Nanobody mutations against ribosome modulation factor

The target is ribosome modulation factor from Saccharospirillaceae.

Target sequence: MSETEWTLDTLNKAYQQGYMTGLAGKPNEECPYRHDVLKAAWEAGWDDGSGQSRKGSKERKKLRLA

Starting nanobody sequence: QVQLQESGGGLVQAGDSLRLSCTTSGSISSLRAVGWFRQAPGEEREFGASIKSNGRTIYADSVKGRFTISRDNAKNTVYLQMNSLKAEDTAVYYCAAARSWLNAILKEFDYWGQGTQVTVSS

Structure prediction before any mutation:
């Protein structure tokens, strides 16, 4: 794995971008990265953001008929 | 603390299949990745395969197409199905896990099992 293709800062930024996309309910095919490591970081964020969105949806299931 | 316990190793013939299991203490869903490394005598430990919490799998080129990693969250278990085994697959197979997403991506796993021997006779 080449460390020159990423930094901890760029991994964290990719994660955050993925998190916000997942939180908004958008599909993971919106990932802008092709590099495997950056893509993996984005997808990790997307998973977490999507999970957080599903938590909010569980709370709203009781009220979603309004 | 996460504890990992491998099982399913043994002596088999070239061409055979073998399924390894790795059971985790506590919930496997709290782990970002669980995977398998292997170490042949006199060689460095090498990555074999991993499965992330999102279900994505990664395989080393040497095993791609022959090995399949999967998991069962209800049993807190990760499986490595090894098909078309070759003498060169002879190694101690270690289950390993990462709790953080960063360590999973970098394959810098924090938790390791004791290892299980797989021997493939020609």
């Amino acid at each position: 794995m080449s460390e020159t293709e990423w930094t901890l800062d760029t991994l964290n930024k990719a994660y955050q971008q993925g998190y916000m996309t997942g939180l908004a309910g958008k599909p993971n095919e919106e990932c802008p990265y092709r590099h495997d490591v950056l893509k993996a970081a984005w997808e990790a964020g997307w998973d977490d953001g999507s999970g957080q969105s599903r938590k909010g949806s569980k709370e709203r299931k009781k009220l979603r008929l309004a | 603390q996460v504890q990992l316990q491998e099982s399913g190793g043994g002596l088999v013939q070239a061409g055979d299949s073998l399924r390894l299991s790795c059971t985790t203490s506590g919930s496997i869903s709290s782990l970002r990745a669980v995977g398998w490394f292997r170490q042949a005598p006199g060689e460095e430990r090498e990555f074999g395969a991993s499965i992330k919490s999102n279900g994505r799998t990664i395989y080393a080129d040497s095993v791609k197409g022959r090995f399949t990693i999967s998991r069962d969250n209800a049993k807190n278990t990760v499986y490595l199905q090894m098909n078309s085994l070759k003498a060169e697959d002879t190694a101690v197979y270690y289950c390993a896990a990462a709790r953080s997403w960063l360590n999973a991506i970098l394959k810098e796993f924090d938790y390791w099992g004791q290892g299980t021997q797989v021997t493939v006779s020609s």

All structures and binding outcomes here are computed predictions, not experimental measurements.

1. Problem: The starting nanobody is the first reference. Its Asn54, in CDR2, hydrogen-bonds to target Asp47, and its Ile105, in CDR3, rests on target Ala40 and Ala41. What does Asn54Thr + Ile105Leu do? Solution: The variant scores far below the reference. The model cannot place it reliably, and this pairing does not separate the mutations' effects.

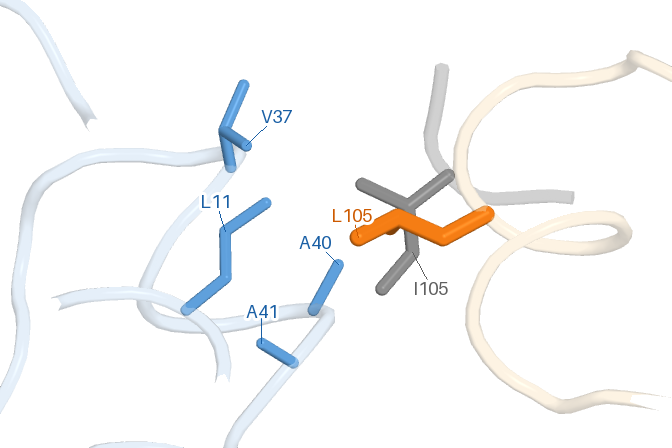
Ile105Leu, with the old side chain gray, the new one orange, and target Leu11, Val37, Ala40 and Ala41 blue. Dashes in these pictures mark polar contacts in a single prediction; the discussion ignores those that don't recur across predictions.

2. Problem: What happens with Ile105Leu alone, over the same alanines of a target helix? Solution: The modelled interaction gets much weaker, with no dependable binding geometry. Leucine is similarly hydrophobic but branches farther from the backbone, so shape probably matters in these surroundings.

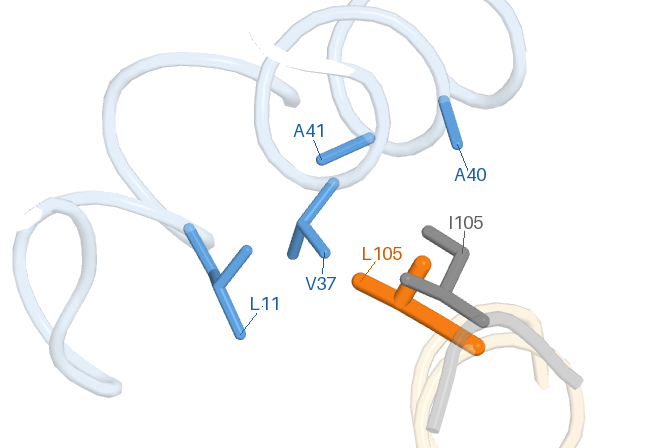
Ile105Leu beside target Leu11, Val37, Ala40 and Ala41.

3. Problem: Binder Ala33, in CDR1, has no consistent contact with the target. How does Ala33Gly + Ile105Leu fare? Solution: It is far less likely to bind, by the model, and its placement is uncertain. Any flexibility that glycine adds apparently fails to compensate for the leucine.

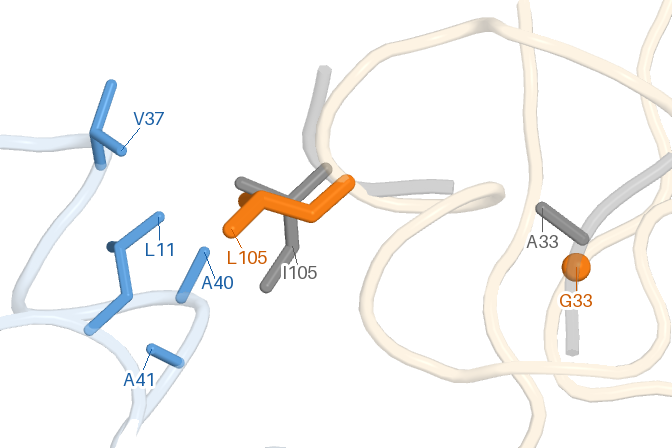
Ala33Gly + Ile105Leu with target Leu11, Val37, Ala40 and Ala41.

4. Problem: Binder Arg56, in CDR2, forms a salt bridge with target Glu43. Binder Trp101, in CDR3, lies against target Leu11, Asn12, Tyr15, Ala41 and Ala44. What follows from Arg56Gln + Trp101Met? Solution: The variant scores far below the reference and yields no trustworthy contacts. Glutamine removes the charge and methionine removes the broad aromatic ring, so either loss could be responsible.

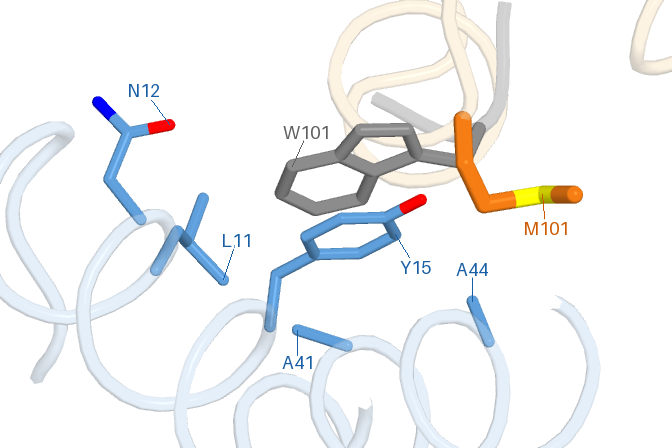
Trp101Met among target Leu11, Asn12, Tyr15, Ala41 and Ala44.

5. Problem: Binder Leu106, in CDR3, leans on Trp6 in a target loop. What is the effect of Leu106Asp? Solution: The modelled interaction becomes much weaker, and no clear arrangement emerges. A carboxylate is costly to remove from water and is probably a poor partner for the largely nonpolar tryptophan ring.

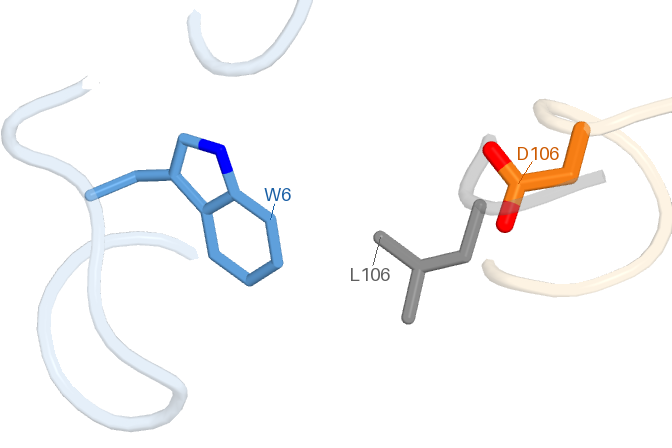
Leu106Asp next to target Trp6.

6. Problem: Neither binder Val34, in CDR1, nor binder Ile58, in CDR2, touches the target steadily. Does Val34Met + Ile58Leu matter? Solution: By the model, this variant is far less likely to bind. It cannot be positioned with confidence, and the contacts do not explain why.

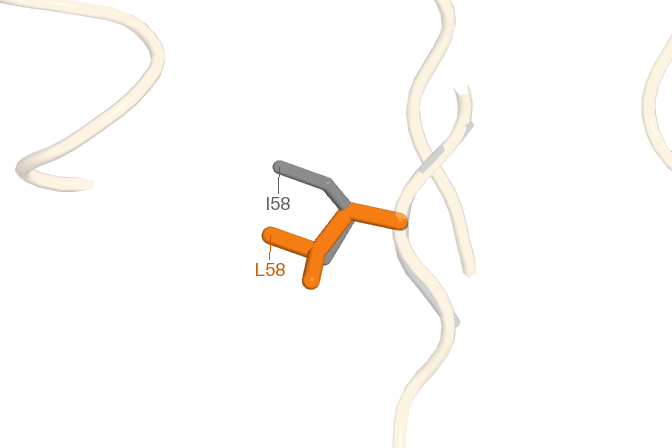
Ile58Leu, with the variant overlaid on the reference's pose.

7. Problem: Ile105Trp puts a large ring where the binder meets target Ala40 and Ala41. How does it compare? Solution: It scores far below the reference, without a reliable fit. The small alanines let a partner come close to the helix, and tryptophan may be too bulky for that approach.

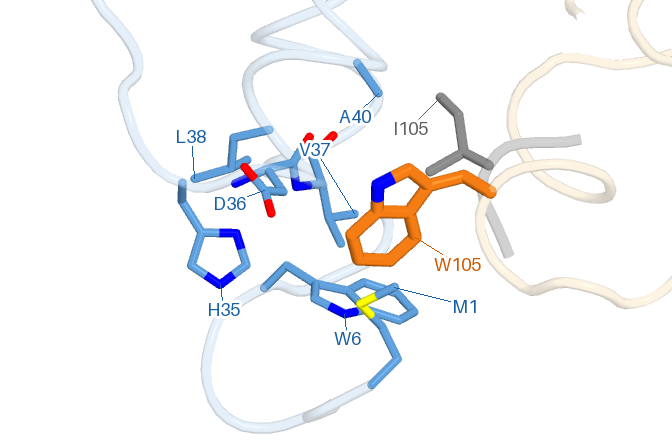
Ile105Trp overlaid on the reference's pose, near target residues including Trp6, Asp36, Val37 and Ala40.

8. Problem: Binder Asn54 both touches and hydrogen-bonds to target Asp47. What does Asn54Lys do beside this acidic residue? Solution: The modelled interaction gets much weaker. No dependable structure supports a new salt bridge. Lysine may be too long for this spot despite its complementary charge.

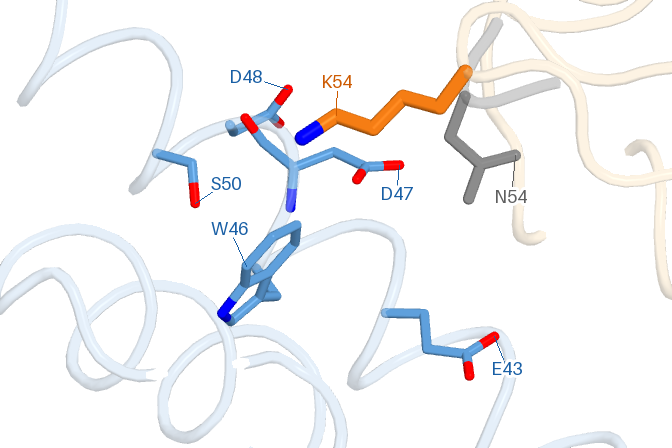
Asn54Lys overlaid on the reference's pose, with target Glu43, Trp46, Asp47, Asp48 and Ser50.

9. Problem: Arg56Ser + Trp101Tyr changes the binder's partner for target Glu43 and its ring against the patch around target Tyr15. What is the result? Solution: The variant scores far below the reference, and its binding geometry is unresolved. Tyrosine may cover the patch less fully, but losing the salt bridge could also account for the drop.

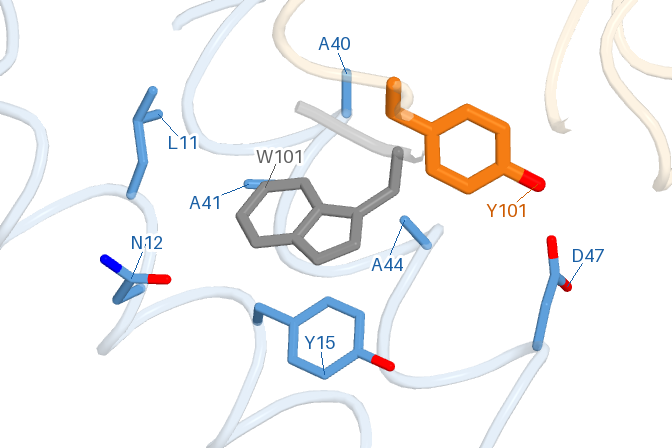
Trp101Tyr overlaid on the reference's pose, near target residues including Leu11, Asn12, Tyr15, Ala41 and Ala44.

10. Problem: Binder Lys52, in CDR2, only grazes target Ala40, while binder Ile105 sits on target Ala40 and Ala41. How does Lys52Met + Ile105Leu fare? Solution: It scores far above the reference and replaces it, so both mutations carry forward. Met52 still only brushes target Ala40, but the binder shifts, and its Leu105 reaches target Leu11 and Val37 as well as the alanines. Binder Asn54 switches its hydrogen bond from target Asp47 to Glu43, and binder Arg56 gains contact with target Lys39 and Ala40. Binder Trp101 leaves target Asn12, and binder Leu106 leaves target Trp6. Since Ile105Leu alone scores poorly, Lys52Met makes the difference when leucine is present, though its effect alone is unknown. Removing a charge near the nonpolar helix face may let the binder settle where leucine fits.

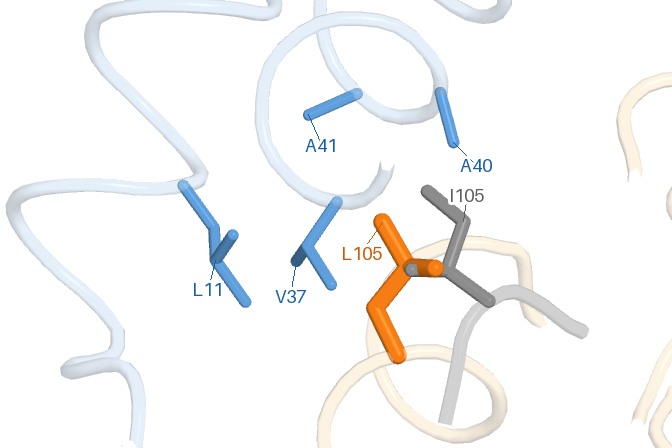
Ile105Leu shown with target Leu11, Val37, Ala40 and Ala41.

11. Problem: In the new reference, binder Arg32, in CDR1, forms a salt bridge with target Asp48, and binder Leu102, in CDR3, contacts target Leu8 and Leu11. What does Arg32Val + Leu102Tyr do? Solution: Binding becomes far less likely, by the model, and no convincing complex appears. The cause could be the missing charge pair, crowding of the target leucines by tyrosine, or both.

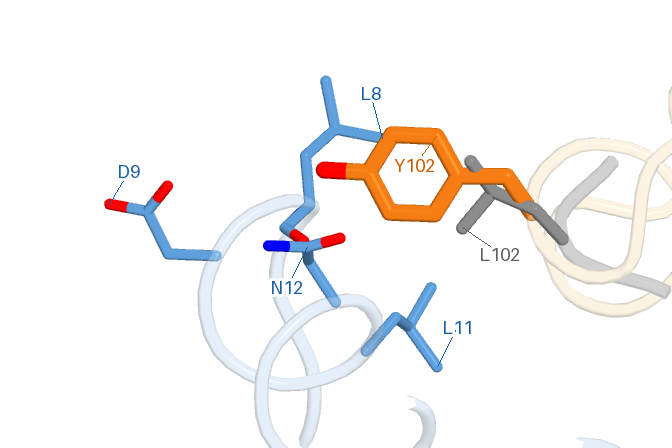
Leu102Tyr beside target Leu8, Asp9, Leu11 and Asn12.

12. Problem: Binder Leu105 nestles among target Leu11, Val37, Ala40 and Ala41. What happens with Leu105Lys? Solution: The modelled interaction gets much weaker, leaving the new contacts uncertain. These target side chains are all nonpolar, so lysine would probably have to bury its charge without a partner.

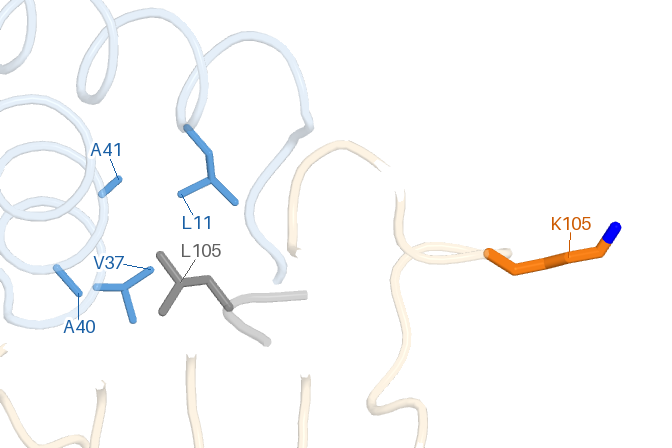
Leu105Lys overlaid on the reference's pose, with target Leu11, Val37, Ala40 and Ala41.

13. Problem: Arg32Gly + Leu102Tyr alters the binder residues facing target Asp48 and target Leu8 and Leu11. How does this pair compare with the reference? Solution: It scores far below, with no reliable placement. Glycine, like valine, cannot form the salt bridge, but both variants also carry Tyr102, so the cause remains open.

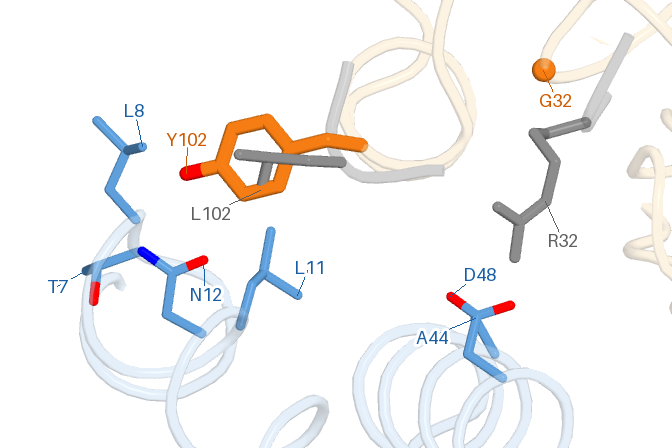
Arg32Gly + Leu102Tyr near target residues including Leu8, Leu11 and Asp48.

14. Problem: Binder Asn54 now hydrogen-bonds to target Glu43. What does Asn54Thr do in this setting? Solution: The modelled interaction gets stronger, and this variant becomes the reference. Thr54 rests against target Glu43 and Asp47 without that hydrogen bond, while binder Leu106 moves from target Leu11 back to Trp6. A compact, branched side chain may fit the helix surface more snugly. The same mutation appears in variant 1, but there it accompanies Ile105Leu without Met52, a combination that scores poorly anyway.

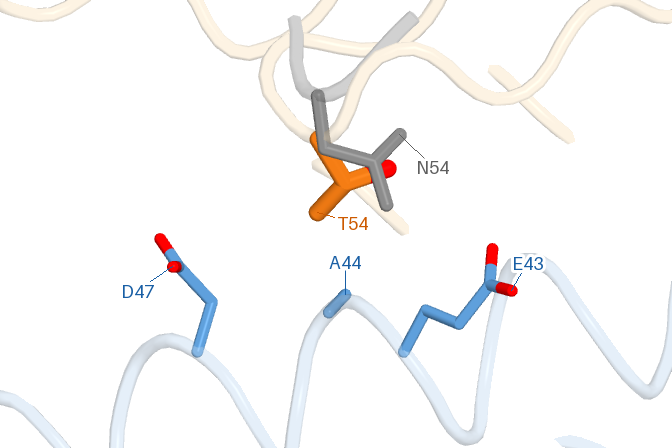
Asn54Thr alongside target Glu43, Ala44 and Asp47.

15. Problem: Binder Arg32 pairs with target Asp48, and binder Trp101 covers target Leu11, Tyr15, Ala41 and Ala44. What comes of Arg32Ile + Trp101Arg? Solution: The model rates it far less likely to bind and cannot settle on its position. It removes a salt bridge and brings a charge to a mostly hydrophobic patch, and either could be costly.

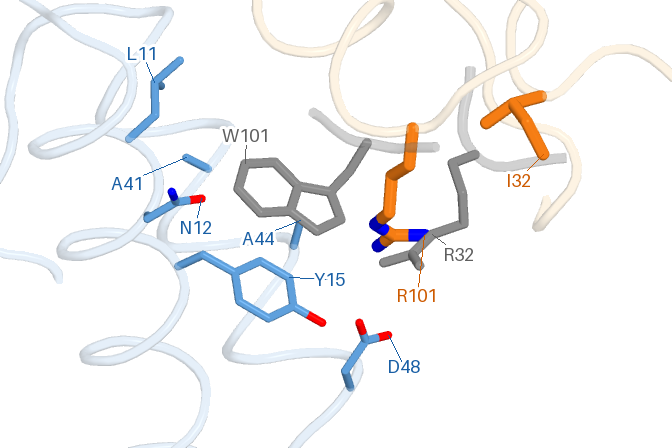
Arg32Ile + Trp101Arg with target Leu11, Asn12, Tyr15, Ala41, Ala44 and Asp48.

16. Problem: Leu105Met places a different nonpolar side chain where the binder touches target Leu11, Val37, Ala40 and Ala41. What is its effect? Solution: The modelled interaction is much weaker, and the contacts cannot be assigned reliably. Hydrophobicity alone seems insufficient, as flexible, unbranched methionine may not fill this space as leucine does.

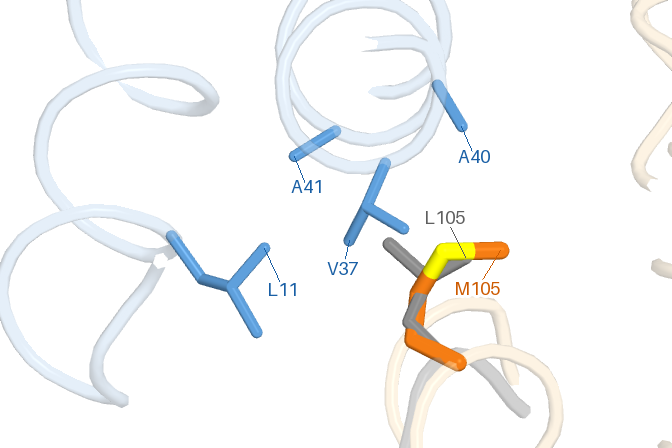
Leu105Met among target Leu11, Val37, Ala40 and Ala41.

17. Problem: Binder Ile58 now lies against target Asp36 and Val37. What does Ile58Leu do alone? Solution: It scores about level with the reference, which keeps Ile58. Leu58 touches target Asp36 but loses Val37, suggesting that the latter contact matters little. This casts suspicion on Val34Met in variant 6, although the different reference prevents a firm conclusion.

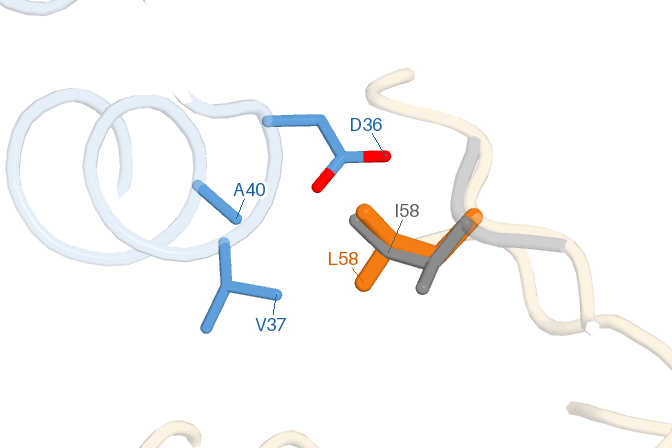
Ile58Leu near target Asp36, Val37 and Ala40.

The best design is variant 14, which carries Lys52Met + Asn54Thr + Ile105Leu. It scores far above the starting nanobody, and its interface is predicted with confidence.

Final sequence: QVQLQESGGGLVQAGDSLRLSCTTSGSISSLRAVGWFRQAPGEEREFGASIMSTGRTIYADSVKGRFTISRDNAKNTVYLQMNSLKAEDTAVYYCAAARSWLNALLKEFDYWGQGTQVTVSS

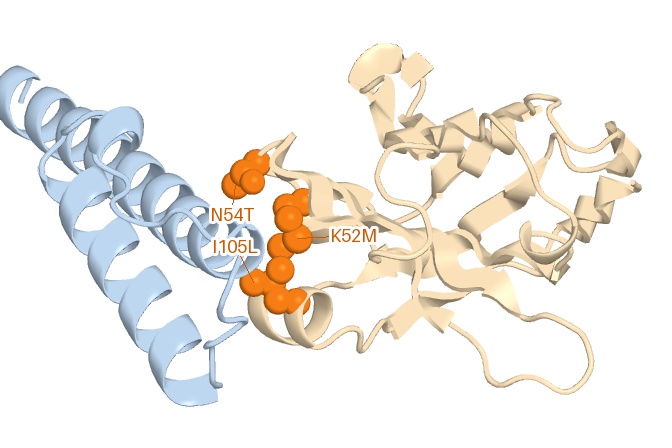
The whole final complex, with the target pale blue, the binder pale orange and the side chains that differ from the start as orange spheres.

The predictions favor a hydrophobic CDR3 against the target's helices. Binder Trp101 spreads over target Leu11, Tyr15, Ala41 and Ala44, binder Leu102 meets target Leu8 and Leu11, and binder Leu106 reaches the target's loop residue Trp6. Binder position 105, facing target Leu11, Val37, Ala40 and Ala41, is sensitive to both shape and context: leucine is favored with Met52 but disfavored with Lys52.

Around this core, the favored design pairs binder Arg32 with target Asp48 and binder Arg56 with target Glu43, even though Arg56 also lies near the like-charged target Lys39. Compact threonine suits binder position 54, while position 58 accepts isoleucine or leucine.

In the binder, the predictions argue against lysine at 54, aspartate at 106, and tryptophan, lysine or methionine at 105. They also support keeping Arg32, Arg56, Trp101 and Leu102, although these are mutated only in pairs, so their individual importance is inferred from their contacts.